# A minibinder for a GNAT family N-acetyltransferase

The target was a GNAT family N-acetyltransferase from Gammaproteobacteria.

Target sequence: MRDAVRITLRDYCEADIDAIHQLLNNYDVSRFLSSRIPFPYTREDAVWWVNTGSQNEITRVIEFNQQLAGIIGVARGPHENYRCGELGYWLGEPFWGRGLATLAVSRMTEMIFNETDIVRLFAPIYDCNKASMRVVEKCGYKLEGVAKTSIFKDGRFYDEHIYARLKADIKP

Starting binder sequence: MAPNYDALSDEERAQWLAFRDVRDRLFQQIRALKRRMRRNPEEVSPEDERRLRRLQSQLLWILQEMEARFEHKLYS

Modelled complex:
């Protein structure tokens, strides 16, 4: 029996800027993220995120062995969707294949349902990003549908698989 | 997800790394050109637009080749 892999979800600090810049300036990390995250990713982009952009979401650093491994966050929906949150995350390439994403998604899901008035979390996932589909499936998210040809990024079209988890499906 | 680098031969791995370098260089060139065109729209020429389209076509080709040649093996 293997010892449990451990992570911490923590608030950002100034020291995170360089790590975020280095890890996210990698197209193989960012290719299936929102186009709002540019590539090349610059240090100035990381400064903006840590000091400004992160204030608009419920977001945390994923920390593993006292290193920043990635970021996870939930963006609250607008208007009539304000009780819904869009989940997104990334891990730096050196931290892949260790089960960290599943731990982070599970921990964030629990925190959101216990500590906020959000009742629905959803994750739109690029059709070719099967790893992220498996991560959210392990965390109890269920496929609700496929938005065909909904993404145009870097000259290519993709479908989105929409996964969701509802607070009501978790027994009190 | 950890890529399965052992699914690639040494030659394939070297090619994949070379493709990654070209891909990233094309992204940098496209971003730099788009930034200049956005900052100075009155100075944008038909040659600038042709260069942008050529770079974007090269990027698309590289992305498709990397998917076809390597990524099925790396992530299957």
């Amino acid at each position: 029996m293997r010892d449990a892999v451990r992570i911490t979800l923590r608030d950002y600090c100034e020291a995170d800027i360089d790590a975020i810049h280095q890890l996210l300036n990698n197209y193989d990390v960012s290719r299936f993220l929102s186009s709002r995250i540019p590539f090349p990713y610059t240090r100035e982009d990381a400064v903006w995120w840590v000091n400004t952009g992160s204030q608009n979401e419920i977001t945390r650093v994923i920390e593993f062995n006292q290193q920043l491994a990635g970021i996870i966050g939930v963006a609250r929906g607008p208007h009539e969707n304000y009780r819904c949150g869009e989940l997104g995350y990334w891990l730096g390439e050196p931290f892949w294949g260790r089960g960290l994403a599943t731990l982070a998604v599970s921990r964030m899901t629990e925190m959101i349902f216990n500590e906020t008035d959000i009742v629905r979390l959803f994750a739109p996932i690029y059709d070719c990003n099967k790893a992220s589909m498996r991560v959210v499936e392990k965390c109890g998210y269920k496929l609700e549908g496929v938005a065909k040809t909904s993404i145009f990024k870097d000259g290519r079209f993709y479908d989105e698989h929409i996964y969701a988890r509802l607070k009501a499906d978790i027994k009190p | 997800m950890a890529p399965n680098y052992d699914a690639l031969s040494d030659e394939e791995r070297a090619q994949w790394l070379a493709f990654r370098d070209v891909r990233d260089r094309l992204f940098q060139q496209i971003r730099a050109l788009k930034r200049r065109m956005r900052r100075n729209p009155e100075e944008v020429s038909p040659e600038d637009e042709r260069r942008l389209r050529r770079l974007q076509s090269q990027l698309l080709w590289i992305l498709q080749e990397m998917e076809a040649r390597f990524e099925h093996k790396l992530y299957s």

All structures and outcomes described here were computed, and none rests on a measurement of binding.

## The N-terminal loop and first helix

The first step put phenylalanine in place of Tyr5 in the binder's N-terminal loop and was predicted to be advantageous. The tyrosine had hydrogen-bonded to target Glu93, whereas phenylalanine lay against target Trp96, suggesting that a nonpolar ring contact was worth more here. Elsewhere, binder Trp16, Arg20 and Glu71 gained contacts, while Met1 left target Ala131. This design became the current lead.

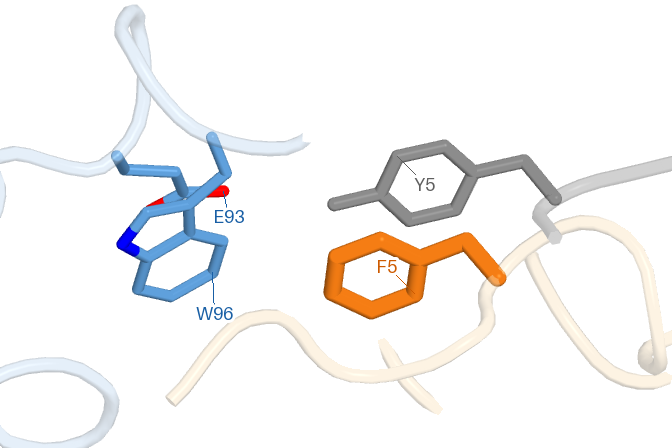
Phenylalanine (orange) in place of Tyr5 (gray), with target Glu93 and Trp96 (blue). Throughout, dashed lines are the polar contacts of just the one model drawn; the text goes by what most predictions agree on, which may be fewer bonds.

Tyrosine in place of Gln28 and glutamine in place of Arg31, both in the first helix, were together predicted to be advantageous and were kept. Both positions still touched target Pro40, and the tyrosine added a hydrogen bond to target Asn25. Glutamine preserved the bond to the Pro40 backbone but gave up a salt bridge to target Asp45, which therefore seemed dispensable.

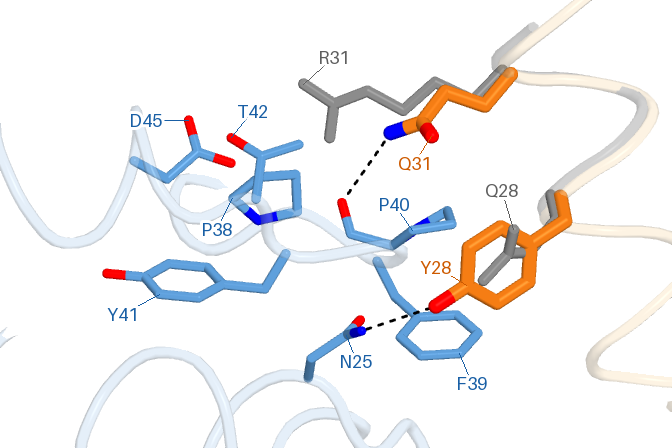
Tyrosine and glutamine in place of Gln28 and Arg31, with target Asn25, Pro40 and Asp45.

Next came glycine in place of Ala2, alanine in place of Pro3, lysine in place of Arg20 and aspartate in place of Glu71. Predicted to be advantageous, all four entered the current lead. The smaller loop residues drew back from target Trp96. Lys20 only grazed target Asp28, losing arginine's bonds to it, Asn26 and Glu93. In the second helix, Asp71 kept a salt bridge to target Arg31 but not to Arg156. Although binder Met1 gained target Tyr89, so many losses left the improvement unexplained.

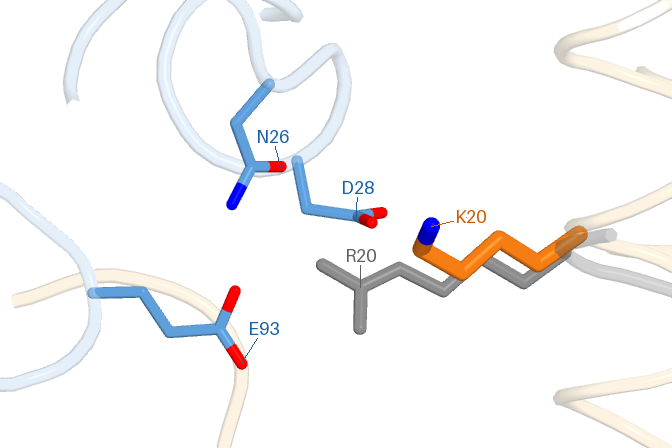
Lysine in place of Arg20, with target Asn26, Asp28 and Glu93.

## The chain ends and their neighboring helices

Isoleucine in place of Met1, glutamine in place of Leu60, glutamate in place of Asp71 and valine in place of Tyr75 were predicted to be severely damaging. Isoleucine lost methionine's packing against target Tyr89 and Trp96, and valine lost tyrosine's contact with target Phe32. Gln60 traded target Arg156 for a hydrogen bond to the Asp154 backbone, while Glu71 kept its salt bridge. Reduced packing on the target's aromatic rings was a plausible cause.

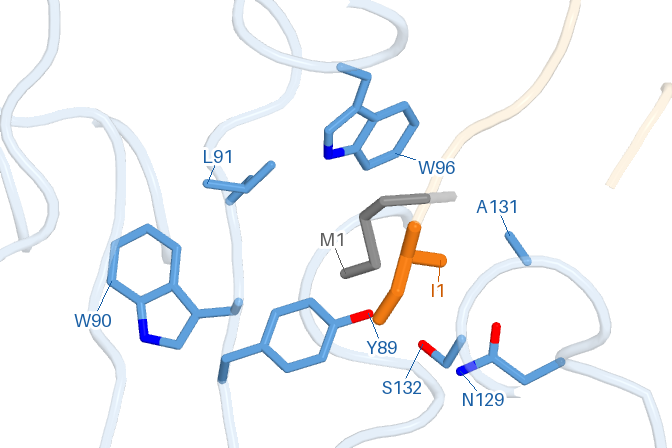
Isoleucine in place of Met1, with target Tyr89, Trp96 and Ala131.

Serine in place of both Met1 and Glu67 was predicted to be tolerated, leaving the current lead unchanged. Ser1 merely brushed the target around Tyr89 and Ala131, and Ser67 turned a salt bridge with target Arg156 into a hydrogen bond. New contacts, from binder Phe27 to target Asp154 and from the Ser76 backbone to target Arg134, may have compensated.

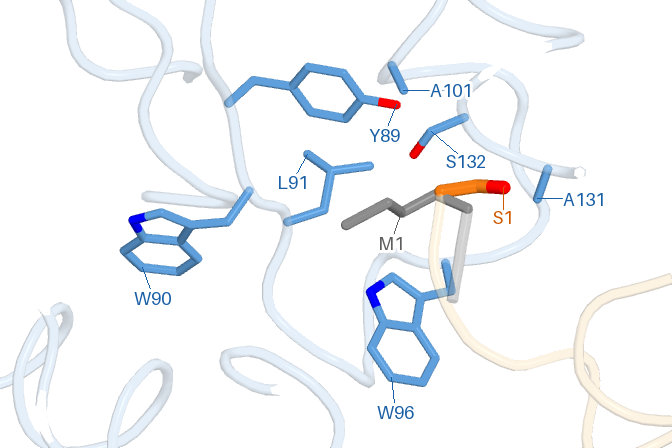
Serine in place of Met1, with target Tyr89, Trp96 and Ala131.

The next step put phenylalanine in place of both Met1 and Ala3, glutamate in place of Arg23 and glycine in place of Asp24. It was predicted to be highly damaging, and the binder could not be placed reliably. Arg23 had paired with target Asp28, which glutamate might repel. Glycine removed a side chain that had rested on target Phe39 and may also have loosened the helix.

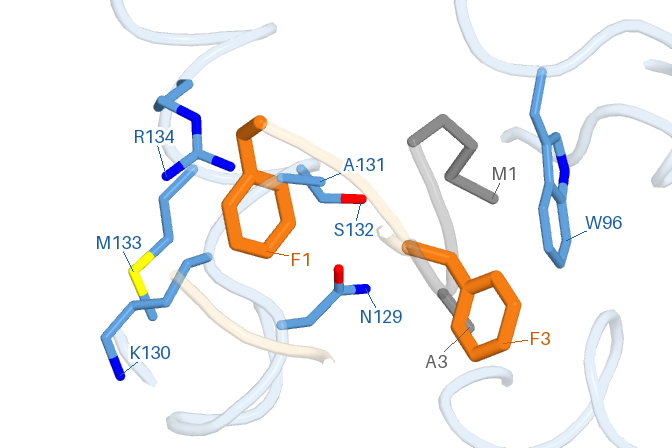
Phenylalanines in place of Met1 and Ala3, overlaid on the earlier pose, with target Trp96 and Ala131.

Alone, serine in place of Met1 was predicted to be tolerated but brought no gain and was set aside. It kept contact with target Tyr89 and lost Trp96, while the binder's Ser76 backbone bonded to target Arg134. A long nonpolar side chain appeared unnecessary at the N-terminus.

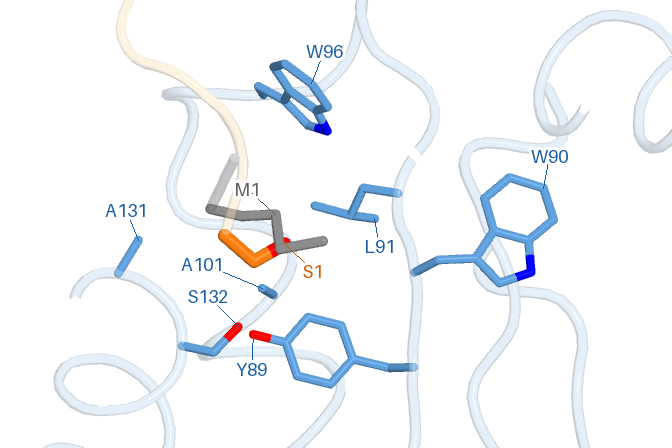
Serine in place of Met1, with target Tyr89 and Trp96.

A severely damaging prediction followed from tyrosine in place of each of Met1, Phe27 and Ser76, with lysine in place of Trp16. No dependable binding geometry emerged. Binder Trp16 had leaned on target Asp28, and Phe27 on target Tyr27 and Phe39. Either contact could have been disturbed, but no single change could be blamed.

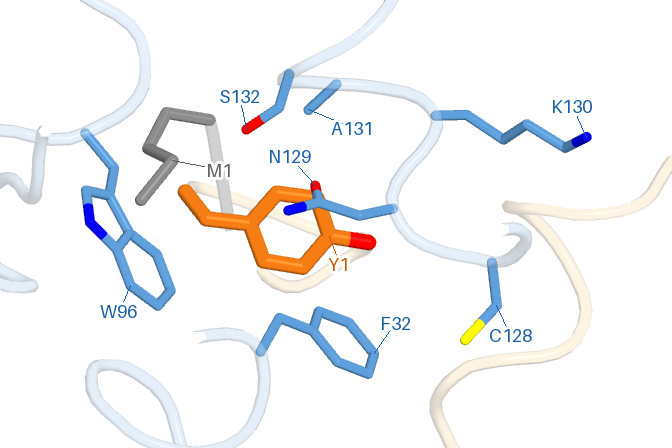
Tyrosine in place of Met1, with target Phe32, Trp96 and Ala131.

## The aromatic patch and the Arg156 edge

Leucine in place of Phe27, with methionine in place of Tyr75, was predicted to be strongly damaging. Leucine still met target Tyr27 and Phe39, and methionine still met target Phe32. However, binder Gln31 lost its bond to target Pro40, Met1 and Leu60 each lost a contact, and Arg23 approached the like charge of target Arg31. Aliphatic side chains may have seated the binder less well than flat rings.

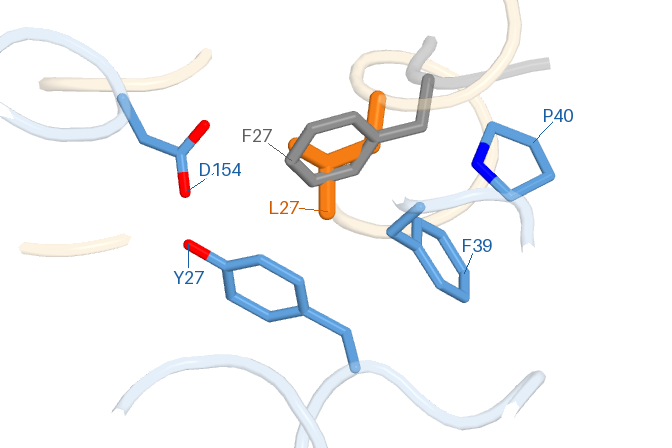
Leucine in place of Phe27, with target Tyr27 and Phe39.

With threonine in place of Arg35 and asparagine in place of Gln64, the prediction was essentially unchanged, so the pair was tolerated but not adopted. Arg35 had only skimmed target Thr42 and probably had little to lose. Asn64 replaced packing against target Arg156 with a hydrogen bond to it.

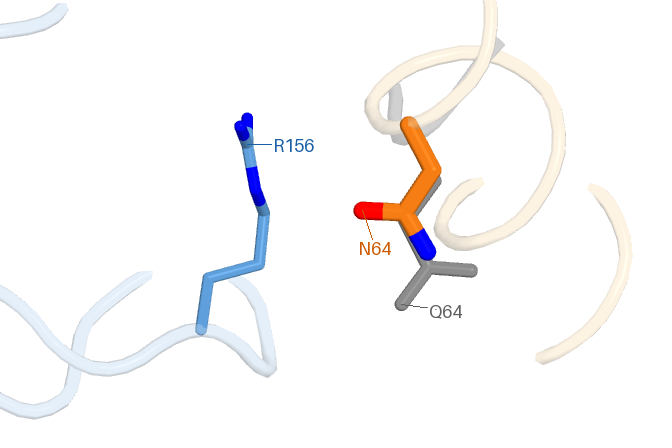
Asparagine in place of Gln64, with target Arg156.

Serine in place of Met1 returned alongside glutamate in place of Arg38 and was predicted to be tolerated, without displacing the current lead. Serine again kept target Tyr89 but not Trp96. Binder position 38 had no stable partner with either charge, which probably explained why the reversal mattered little.

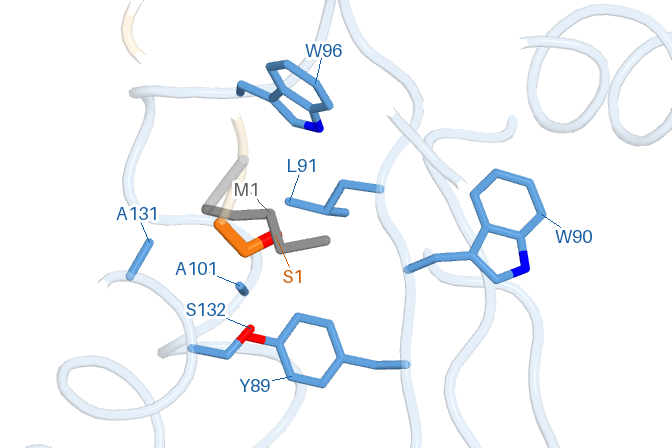
Serine in place of Met1, with target Tyr89 and Trp96.

Histidine in place of Phe5, phenylalanine in place of Asp24, isoleucine in place of Phe27 and glutamine in place of Glu67 were predicted to be severely damaging. The binder's placement became uncertain, so only the old contacts offered clues. Two of the replaced residues had shared target Phe39, and the others had engaged target Trp96 and Arg156, so several patches may have suffered at once.

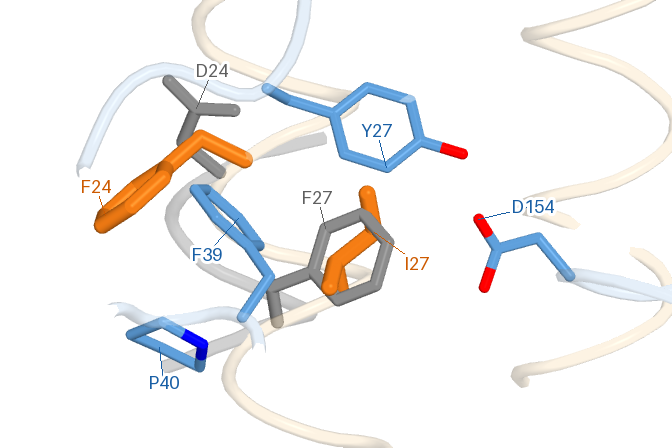
Phenylalanine and isoleucine in place of Asp24 and Phe27, with target Tyr27 and Phe39.

Another step combined serine in place of Gly2, histidine in place of Phe27, leucine in place of Gln64 and alanine in place of Glu67, and was predicted to be damaging. Ser2 settled against target Trp96 and Leu64 stayed on target Arg156, but Ala67 lost the salt bridge there. His27 retained target Tyr27 and Phe39, though its more polar ring may have suited them less.

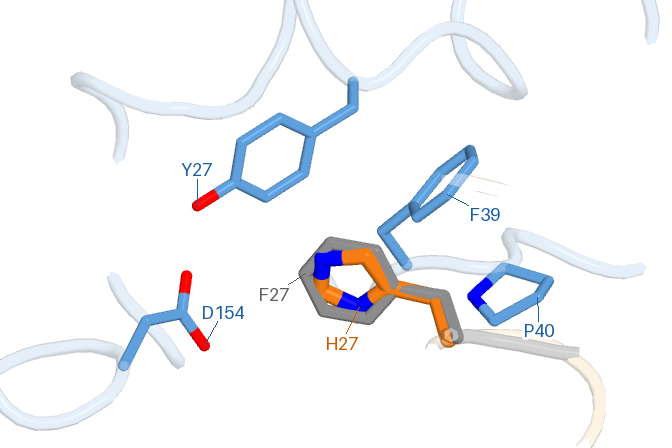
Histidine in place of Phe27, with target Tyr27 and Phe39.

By itself, serine in place of Glu67 was predicted to be tolerated, and the current lead stood. A hydrogen bond to target Arg156 replaced the salt bridge, and the binder's Ser76 backbone reached target Arg134. A negative charge at position 67 thus seemed optional.

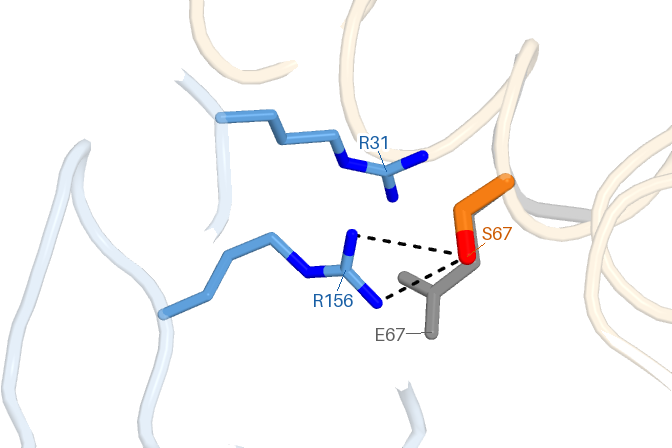
Serine in place of Glu67, with target Arg31 and Arg156.

## The helical faces and the C-terminal loop

Methionine in place of Asp24 and tryptophan in place of Tyr75 made a pair predicted to be highly damaging. Methionine kept target Phe39 and added Pro40, while tryptophan left target Phe32 for Asp28 and Trp96. The added contacts did not rescue the design, perhaps because the larger ring had abandoned a more useful site.

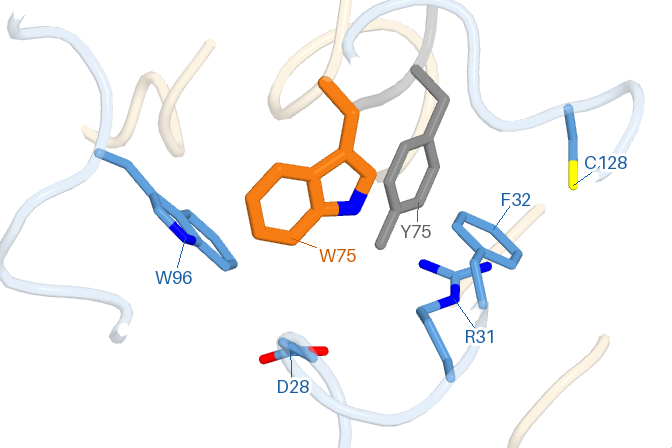
Tryptophan in place of Tyr75, with target Asp28, Phe32 and Trp96.

Tyrosine in place of Ala3, together with leucine in place of Phe27, was predicted to be strongly damaging. Alanine had hardly reached target Trp96, whereas tyrosine lay against it and hydrogen-bonded to target Asp28. Leucine kept both aromatic partners, but binder Gln31 again lost its hydrogen bond and Arg23 again neared target Arg31. This recurrence pointed to leucine as a likely cause, without isolating it.

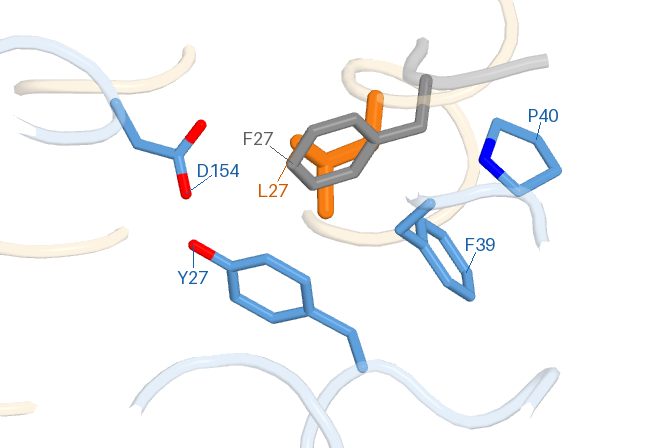
Leucine in place of Phe27, with target Tyr27, Phe39 and Pro40.

The second helix then received isoleucine in place of Leu60, methionine in place of Gln64, arginine in place of Glu67 and phenylalanine in place of Asp71. The combination was predicted to be severely damaging and yielded no trustworthy complex. It removed the acids that had paired with target Arg156 and Arg31, and the new positive charge may have been repelled there.

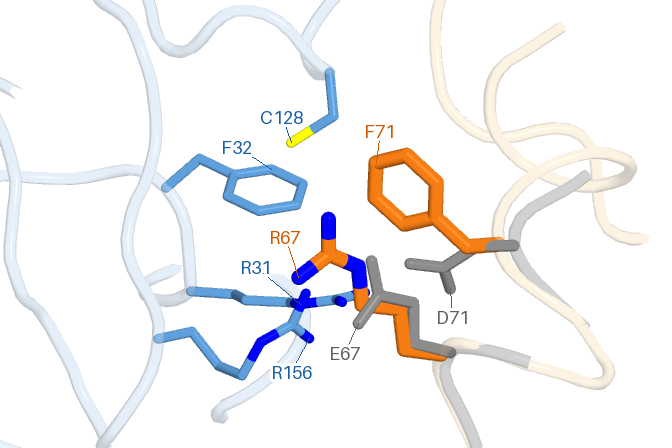
Arginine and phenylalanine in place of Glu67 and Asp71, overlaid on the earlier pose, with target Arg31 and Arg156.

Alanine in place of the C-terminal Ser76 was predicted to be tolerated but was not retained. Serine had lightly touched target Arg134, and alanine made similarly faint contact with Lys130 and Arg134, so the hydroxyl apparently contributed little.

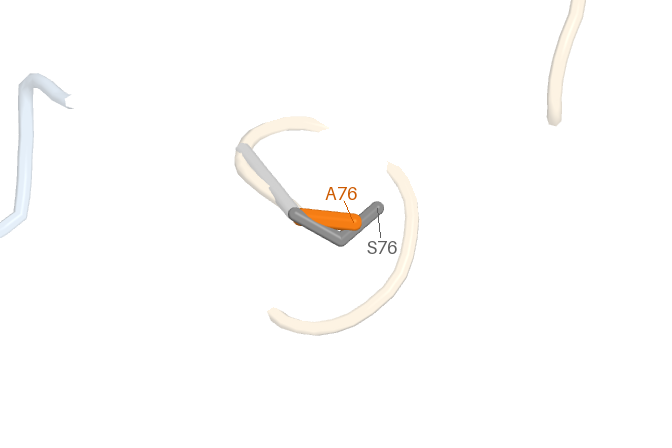
Alanine in place of Ser76.

## The interface as a whole

The best design came from the third step and was predicted to be far better than the start, with a confidently modelled interface. It carried Gly2, Ala3, Phe5, Lys20, Tyr28, Gln31 and Asp71.

Final binder sequence: MGANFDALSDEERAQWLAFKDVRDRLFYQIQALKRRMRRNPEEVSPEDERRLRRLQSQLLWILQEMEARFDHKLYS

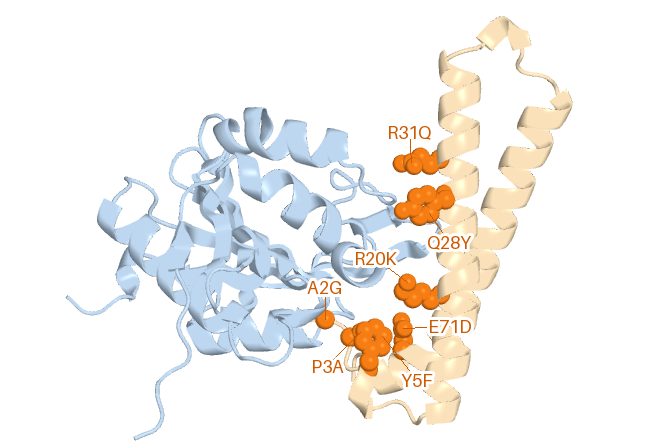
The final complex, with the target pale blue, the binder pale orange and the changed side chains as orange spheres.

The predictions favored binder rings against target rings: Phe5 on Trp96, Phe27 on Tyr27 and Phe39, and Tyr75 on Phe32. Only phenylalanine at position 5 was shown to help on its own. Beside target Pro40, the favored pair was binder Tyr28 and Gln31, which combined packing with hydrogen bonds. The best design also matched charges, setting binder Arg23 against target Asp28, and binder Glu67 and Asp71 against target Arg156 and Arg31, although serine sufficed at position 67.

Binder positions 1, 35, 38, 64 and 76 each accepted a smaller side chain. By contrast, every step that replaced Asp24, Phe27, Leu60 or Tyr75 was predicted to be damaging, though always in company with other changes. The predictions therefore favored keeping those residues, and avoiding both aliphatic substitutes for the contacting rings and like charges opposite the target's Asp28 or arginines.